# Shaping a minibinder against a BTB domain-containing protein

The target is a BTB domain-containing protein from the fungal order Diversisporales, and the sequence used may be a single domain of it. Its site is largely helical, combining aliphatic and aromatic side chains with several charged ones. The binder is a helical miniprotein of 93 residues.

Target sequence: MSTRQRKNLPSINQRIRKFRVKSSHIGRKLIDGNPITSYLIEKLHLIGYQYYNDKSTSFAELRVEGITRTFWIHKEFLVLQSNFFHEIFNDKNIGTVINITVPSPGTFESILEYLYDGNEEKWYDTFTTENWNSVWENISYLELGSKARAICISFCENQIN

Starting binder: MSEEEVKKIFEEFEERVAELLEEYKDKSDEEVAKAILKLAKELEEKLELEPENEEVLIFKAADKAEKGYRPEGGRSVASKIEEVAEKLEEEEE

This is the structural model for those sequences.
């Protein structure tokens, strides 16, 4: 009998998908449309510059495929802004070392920093005509909130005009 | 709940945190962490906050404690939060 992970068929993927949809619905409601959440994110962003990638205060190491450095993360800065990370930190089996894959490793670092400091202008200034679609793919994959999506949409609109 | 109501509630919470930290200025990091956890739990129960929101409140209170009342470095109160939470559950049972 082979391992279940290597040979699992559509039914197991369907179960994972159903679980993800249920958790995603709760996380999305928490992230977009909760005025308490919006207030707390604003306050977190005021102190995020002290915590960004700070090993001494981090309880989790994030390793991203395609990025050689490691990131020292804090769930408090992530779970209210990203349903992807909300799902990760809701997993009871998650350890202190987290490995992920993202669609565009090259634009991930600037997104992570934005989640900490909320500096929209600085983050927007990292967008280019060559990379904005990659940023959008990461925003979509990480299931970021409407503020992050609006910043990227604003860049797209400015390229048209 | 409106943005104004949210601001008022959390301004009151921040005021209570400041009062707590002043009262506990000579207490250990463990005692401060216990007090922060109790205050955050009271607000969670009153407002039926989601756990993630409560965790952020606790994180912000710990940050205030480290910066304003315990400046010697590190996140001593923050590092005690999980340990103290387990102890509080045991003592209350």
């Amino acid at each position: 009998m082979s391992t279940r992970q290597r040979k699992n068929l559509p039914s197991i993927n369907q179960r994972i998908r159903k679980f993800r949809v249920k958790s995603s619905h709760i996380g999305r409601k928490l992230i977009d449309g909760n005025p308490i959440t919006s207030y707390l994110i604003e306050k977190l962003h005021l102190i995020g510059y002290q915590y960004y990638n700070d090993k001494s205060t981090s309880f989790a190491e994030l390793r991203v495929e395609g990025i050689t450095r490691t990131f020292w993360i804090h769930k408090e800065f992530l779970v209210l802004q990203s349903n992807f990370f909300h799902e990760i930190f809701n997993d009871k089996n998650i350890g202190t070392v987290i490995n992920i894959t993202v669609p565009s490793p090259g634009t991930f670092e600037s997104i992570l920093e934005y989640l900490y400091d909320g500096n929209e202008e600085k983050w927007y200034d990292t967008f280019t005509t060559e990379n904005w679609n990659s940023v959008w793919e990461n925003i979509s994959y990480l299931e970021l909130g409407s503020k992050a999506r609006a910043i990227c949409i604003s860049f797209c609109e400015n390229q048209i005009n | 709940m409106s943005e104004e109501e949210v601001k008022k509630i959390f301004e009151e919470f921040e005021e209570r945190v400041a009062e707590l930290l002043e009262e506990y200025k000579d207490k250990s990091d463990e005692e401060v962490a216990k007090a922060i956890l109790k205050l955050a739990k009271e607000l969670e129960e009153k407002l039926e906050l989601e756990p993630e929101n409560e965790e952020v409140l606790i994180f912000k209170a710990a940050d205030k404690a480290e910066k304003g009342y315990r400046p010697e470095g590190g996140r001593s109160v923050a590092s005690k939060i999980e340990e103290v939470a387990e102890k509080l559950e045991e003592e209350e049972e």

All structures and binding effects described here are inferred by computation, not observed in experiments.

At the start, binder helix 1 lays Val6, Lys7 and Phe10 against a target patch formed by Pro35, Ile36, Tyr39 and Leu40. Binder helix 3 presents Val56, Phe59, Lys60 and Asp63 to a surface running from target Leu40 through Leu44 and Ile47 to Tyr51. Each variant carries substitutions in the binder and is compared with the baseline, the best design so far.

## 1. Glu14→Asp

Predicted affinity increases. In helix 1, Glu14 only grazes target Tyr39, and the shorter aspartate has no steady contact. Elsewhere, binder Arg75 gains a hydrogen bond to the backbone of target Thr57, and binder Arg75 and Glu82 both settle against target Phe59. The benefit may therefore be indirect. Asp14 is carried forward.

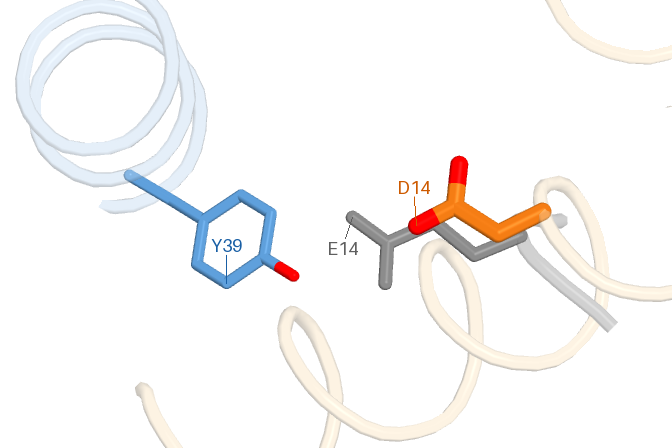
Glu14→Asp beside target Tyr39, with the old side chain in gray, the new one in orange and target residues in blue. Dashes in these pictures mark polar contacts in a single prediction; the discussion ignores those that don't recur across predictions.

## 2. Asp63→His

Predicted affinity is essentially unchanged. At this helix 3 position, histidine does what aspartate does, resting against target Ile47 and Tyr51 and hydrogen-bonding to the tyrosine. Binder Phe59 loses touch with target Ile47. A negative charge seems unnecessary here, but the ring offers no evident advantage, and Asp63 stays.

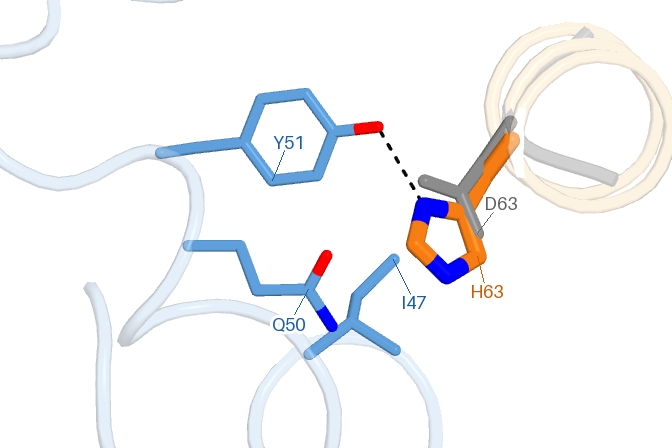
Asp63→His with target Ile47, Gln50 and Tyr51.

## 3. Lys7→Arg + Lys60→Leu

This pair increases predicted affinity. In helix 1, Arg7 keeps the contact with target Tyr39 and adds a salt bridge to target Glu42. In helix 3, Leu60 retains the contact with target Lys43 and also reaches target Leu44, although binder Phe59 again leaves target Ile47.

Leucine plausibly suits this spot because it removes a positive charge beside a target lysine and offers a nonpolar surface to a target leucine. Either substitution could account for the gain, and both enter the baseline.

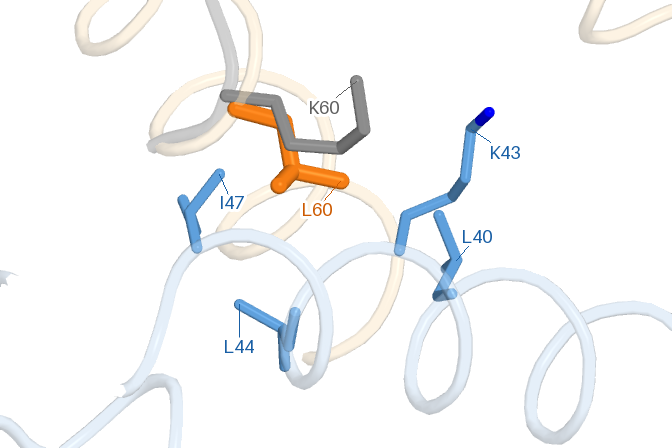
Lys60→Leu among target Leu40, Lys43, Leu44 and Ile47.

## 4. Met1→Tyr + Arg7→Met + Glu50→Phe + Leu60→Trp

Predicted affinity decreases sharply. Met7 still lies against target Tyr39 but cannot form the salt bridge to target Glu42. Trp60 keeps target Lys43 and trades Leu44 for Ile47. In the loops, Tyr1 loses a faint contact with target Pro35, and Phe50 meets target Leu30 as glutamate does. Binder Leu57 gains contact with target Leu40. The lost ion pair or the bulky indole may be responsible, but neither is isolated. The baseline stands.

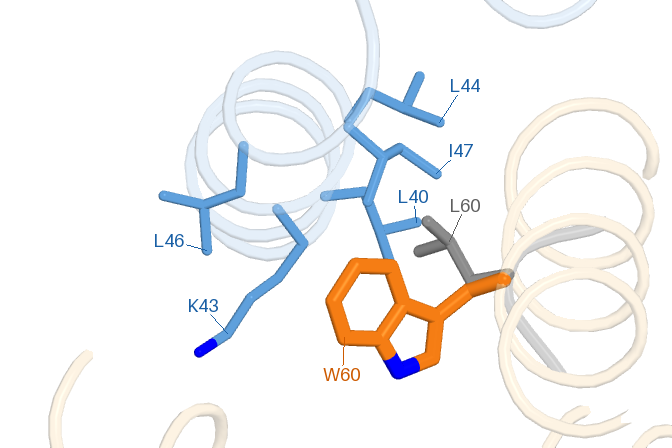
Leu60→Trp with target Leu40, Lys43, Leu44, Leu46 and Ile47.

## 5. Asp63→Ser + Lys64→Glu + Tyr69→His + Arg70→Pro

Predicted affinity holds about level. Ser63 preserves the hydrogen bond to target Tyr51 but gives up packing against that ring and target Ile47. The other three positions, in helix 3 and the following loop, have no steady contact before or after.

The binder shifts: its Asp14 hydrogen-bonds to target Tyr39 and its Glu50 meets target Ile26, while its Lys67 loses a hydrogen bond to target Gln50 and its Arg75 leaves target Thr57. Gains and losses may cancel. Nothing is retained.

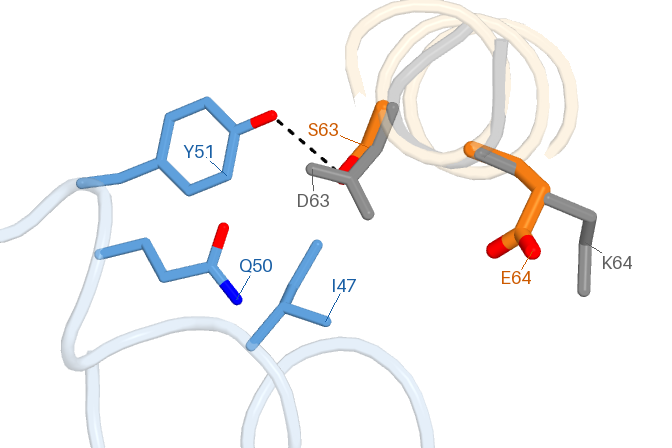
Asp63→Ser + Lys64→Glu with target Ile47, Gln50 and Tyr51.

## 6. Val32→Leu + Leu57→Trp + Asp63→His + Arg70→Lys

With these four substitutions, predicted affinity increases. In helix 3, Leu57 only brushes target Leu40, whereas Trp57 packs against it. His63 keeps the aspartate's contacts, and positions 32 in helix 2 and 70 in a loop remain without steady partners.

The pose adjusts so that binder Glu3 meets target Pro35, binder Asp14 hydrogen-bonds to target Tyr39, and binder Arg7 approaches the like charge of target Lys43. Binder Val6 leaves target Tyr39, and binder Lys67 loses its hydrogen bond to target Gln50.

Better coverage of a nonpolar patch by tryptophan is a reasonable explanation, since His63 alone makes little difference in variant 2, but Trp57 is not tested separately. All four join the baseline.

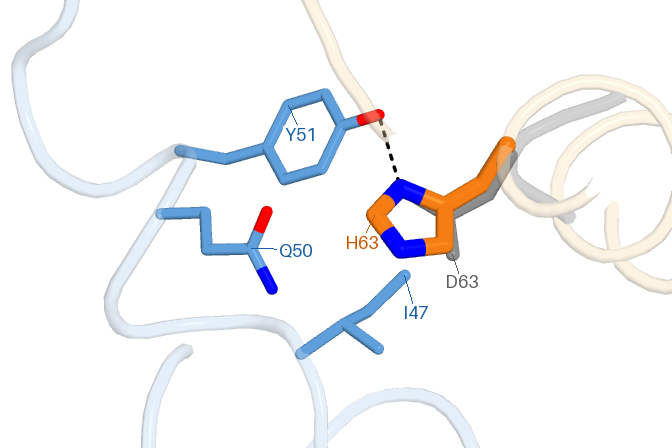
Asp63→His with target Ile47, Gln50 and Tyr51, the old binder overlaid on the new pose.

## 7. Lys41→Gln + Glu89→Asp

Predicted affinity decreases greatly. Neither original residue, in helices 2 and 4, has a steady target contact. The variant sits in a different pose, with Gln41 grazing target Leu9 and Arg15 and Asp89 hydrogen-bonding to target Ser11. These contacts lie outside the original site and apparently do not make up for the rearrangement. The pair is discarded.

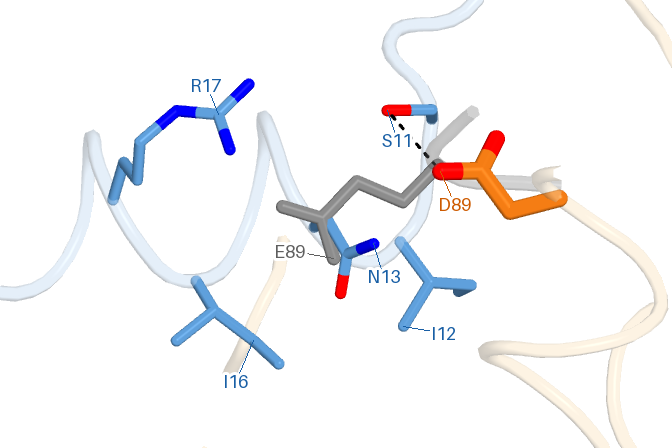
Glu89→Asp with target Ser11, Ile12, Asn13, Ile16 and Arg17.

## 8. Glu93→Lys

A large decrease in predicted affinity follows. The binder's last residue has no steady contact in either form, yet the pose is different. Charge reversal might alter longer-range electrostatics, but the contacts do not explain the result. Glu93 remains.

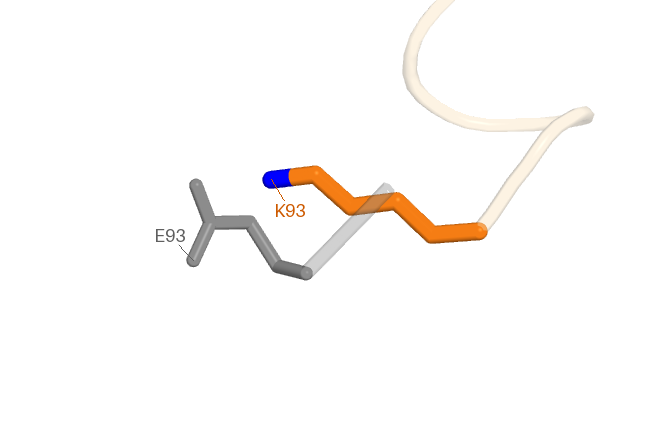
Glu93→Lys, the old binder overlaid on the new pose, with no target residue near enough to draw.

## 9. Asn53→Ile + Leu60→Val

Here predicted affinity decreases steeply. In the baseline, Asn53 lies against target Ile36 and Leu40, and Leu60 against target Lys43, Leu44 and Ile47. The variant adopts another pose, in which neither replacement holds a contact. Both are β-branched, a shape that may fit poorly along helix 3 despite being hydrophobic. Their individual effects are unknown, and neither is kept.

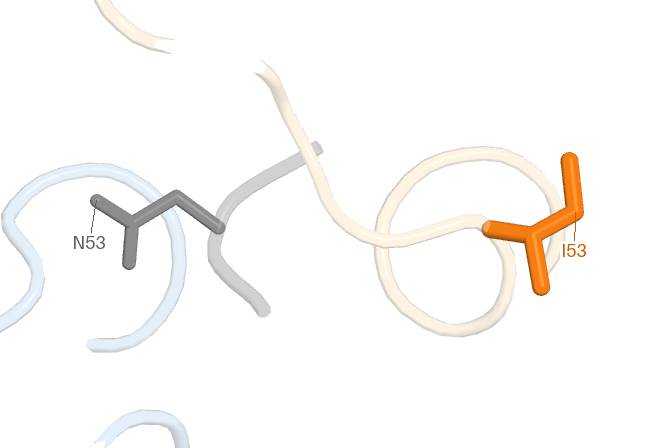
Asn53→Ile, the old binder superimposed on the new pose, with no target residue within drawing range.

## 10. Leu37→Tyr + Glu55→Gln + His63→Ser + Arg75→Thr

Predicted affinity scarcely moves. In helix 3, Gln55 replaces the salt bridge to target Lys75 with packing and hydrogen-bonds to target Glu76. Ser63 loses the hydrogen bond to target Tyr51 and only skims it and Ile47. In the loop, Thr75 gives up arginine's contacts with target Thr57 and Phe59 and its salt bridge to target Glu76. Position 37 in helix 2 stays out of contact, and the pose shifts.

These polar interactions appear dispensable or replaceable, perhaps because water competes for them. The baseline is unchanged.

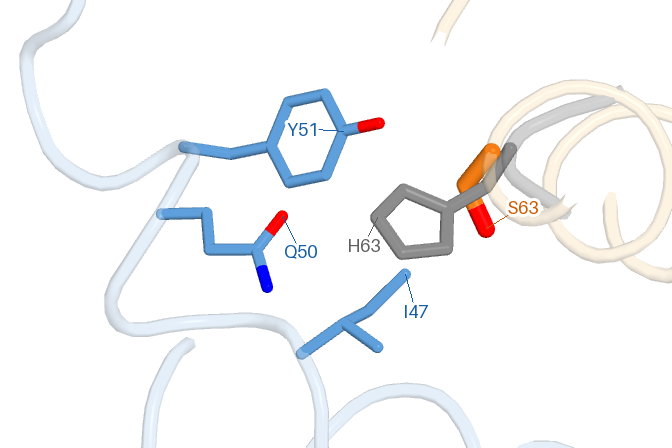
His63→Ser with target Ile47, Gln50 and Tyr51.

## 11. Glu89's neighbor, Glu90→Asp

There is no appreciable change in predicted affinity. The pose shifts, but this helix 4 position keeps its charge and has no steady contact at either length, which is consistent with a neutral result. Glu90 stays.

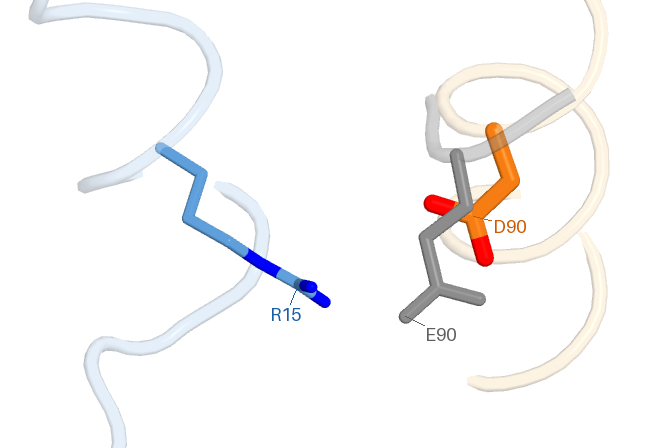
Glu90→Asp with target Arg15.

## 12. Lys67→Leu

Predicted affinity decreases markedly. This loop lysine has no steady contact in the current baseline, nor does leucine in the variant, which takes a different pose. Direct contacts do not account for the loss. Lys67 is retained.

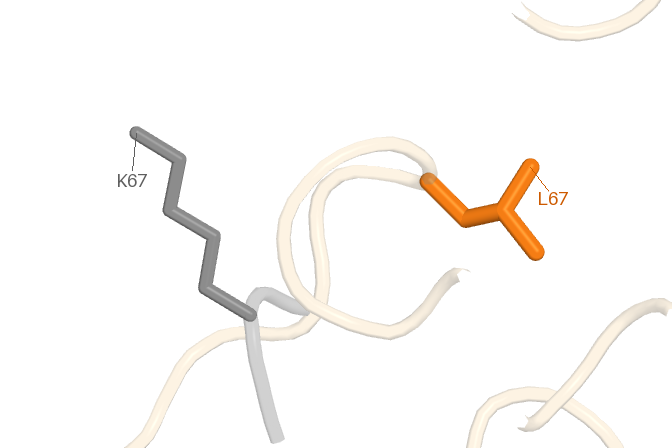
Lys67→Leu, the old binder overlaid on the new pose, with no target residue close enough to show.

## 13. Glu44→Ser + Glu55→Asn + Ser79→Ala + Glu93→Gln

The variant leaves predicted affinity much as it is. Asn55 loses the salt bridge to target Lys75 and only brushes target Glu76. Ala79, in helix 4, loses a marginal contact with target Phe59. Binder positions 44, in helix 2, and 93 have no steady partners either way.

As in variant 10, the salt bridge seems optional. The tolerance of Gln93 also suggests that losing the negative charge is not by itself what harms variant 8. None of these substitutions is adopted.

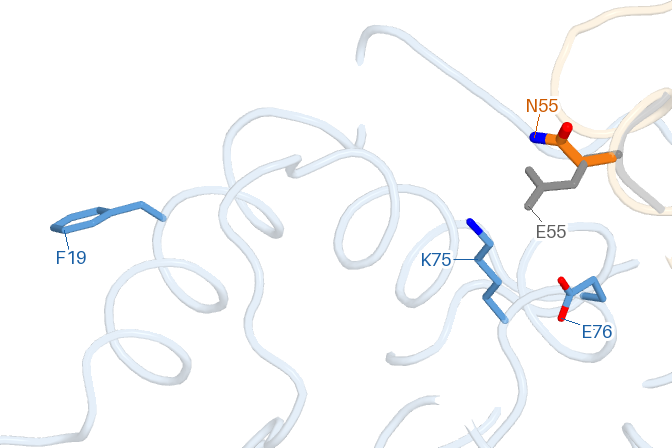
Glu55→Asn with target Phe19, Lys75 and Glu76.

## 14. Leu49→Phe + Arg75→Pro

Predicted affinity remains about the same. Both positions lie in loops. Phe49 rests on target Ile36 just as leucine does, while Pro75 abandons the contacts with target Thr57, Phe59 and Glu76, and the pose shifts. Together with variant 10, this suggests that binder Arg75 contributes less than its contacts imply. The baseline stands.

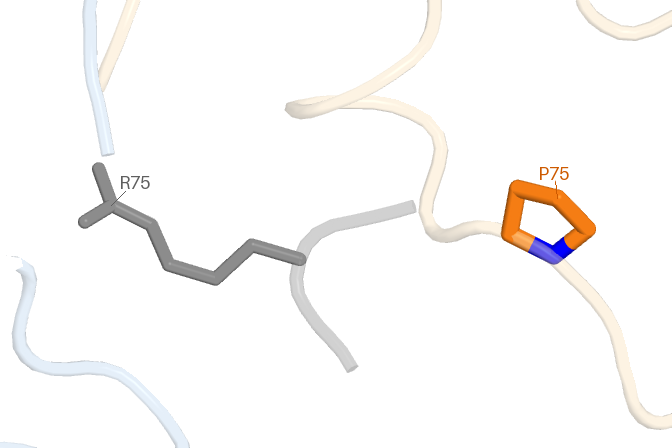
Arg75→Pro, the old binder superimposed on the new pose, with no target residue near enough to draw.

## 15. Phe59→Glu + Lys67→Thr

These substitutions decrease predicted affinity by a wide margin. Binder Phe59, in helix 3, nestles among target Leu44, Tyr51, Glu76 and Phe77. In the shifted pose, glutamate keeps only the contact with target Glu76, bringing two negative charges together. Lost aromatic packing and repulsion are likely causes. Binder position 67 has no steady contact in either form, but its sensitivity in variant 12 means that threonine may share the blame. Both are set aside.

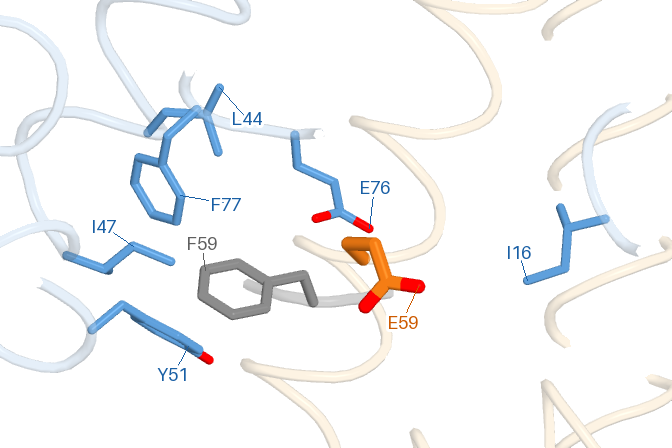
Phe59→Glu with target Ile16, Leu44, Ile47, Tyr51, Glu76 and Phe77.

## 16. Glu54→Val

Predicted affinity is little affected. Although position 54 belongs to helix 3, neither side chain steadily engages the target, which may explain the tolerance despite a shift in pose. Glu54 stays.

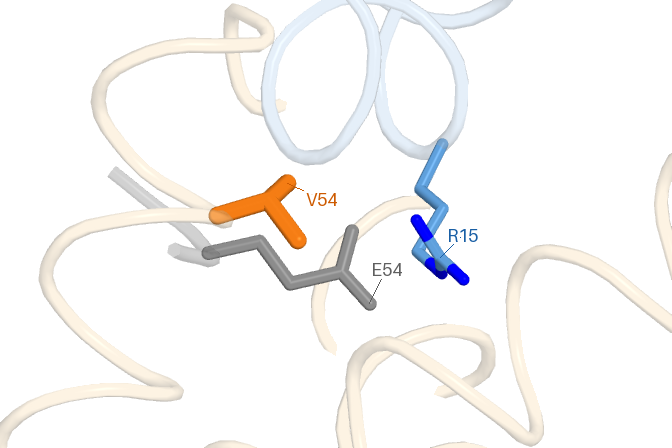
Glu54→Val with target Arg15.

## The resulting design

The best design overall is variant 6, whose predicted affinity is far above that of the starting binder and whose interface is modelled with confidence. It carries Lys7→Arg + Glu14→Asp + Val32→Leu + Leu57→Trp + Lys60→Leu + Asp63→His + Arg70→Lys.

Final binder: MSEEEVRKIFEEFDERVAELLEEYKDKSDEELAKAILKLAKELEEKLELEPENEEVWIFLAAHKAEKGYKPEGGRSVASKIEEVAEKLEEEEE

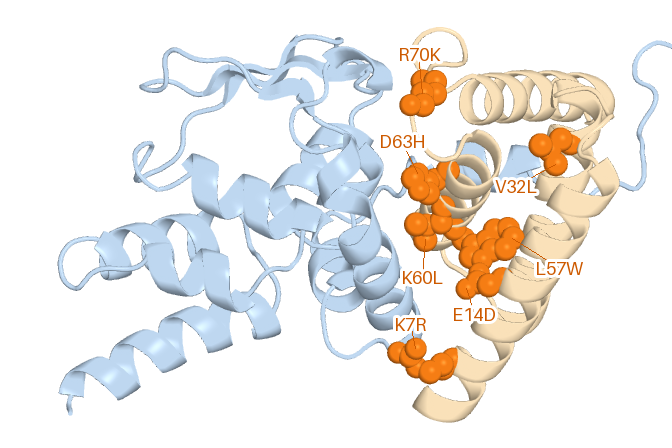
The whole final complex, with the target in pale blue, the binder in pale orange and side chains that differ from the start as orange spheres.

## What the target asks of a binder

The predictions favor a largely nonpolar face on binder helix 3: Val56 against target Leu40, Leu44 and Leu80, a large aromatic at 57 over target Leu40, Phe59 beside target Tyr51 and Phe77, and leucine at 60 along target Lys43, Leu44 and Ile47. Binder Val6, Phe10 and Asn53 cover the adjoining patch around target Ile36. In helix 1, the predictions favor arginine at 7, paired with target Glu42, and aspartate at 14, near target Tyr39. Only Asp14 shows its benefit alone. The other preferences rest on combined substitutions or, for positions 6, 10 and 56, on contacts only.

Binder positions 55, 63 and 75 accept varied side chains, and 49 takes leucine or phenylalanine. The predictions argue against an acid at 59 next to target Glu76, and against the combinations containing tryptophan or valine at 60, isoleucine at 53 or methionine at 7. They also disfavor binder Leu67, Lys93 and Gln41 with Asp89, so a position without target contacts should not be assumed free to change.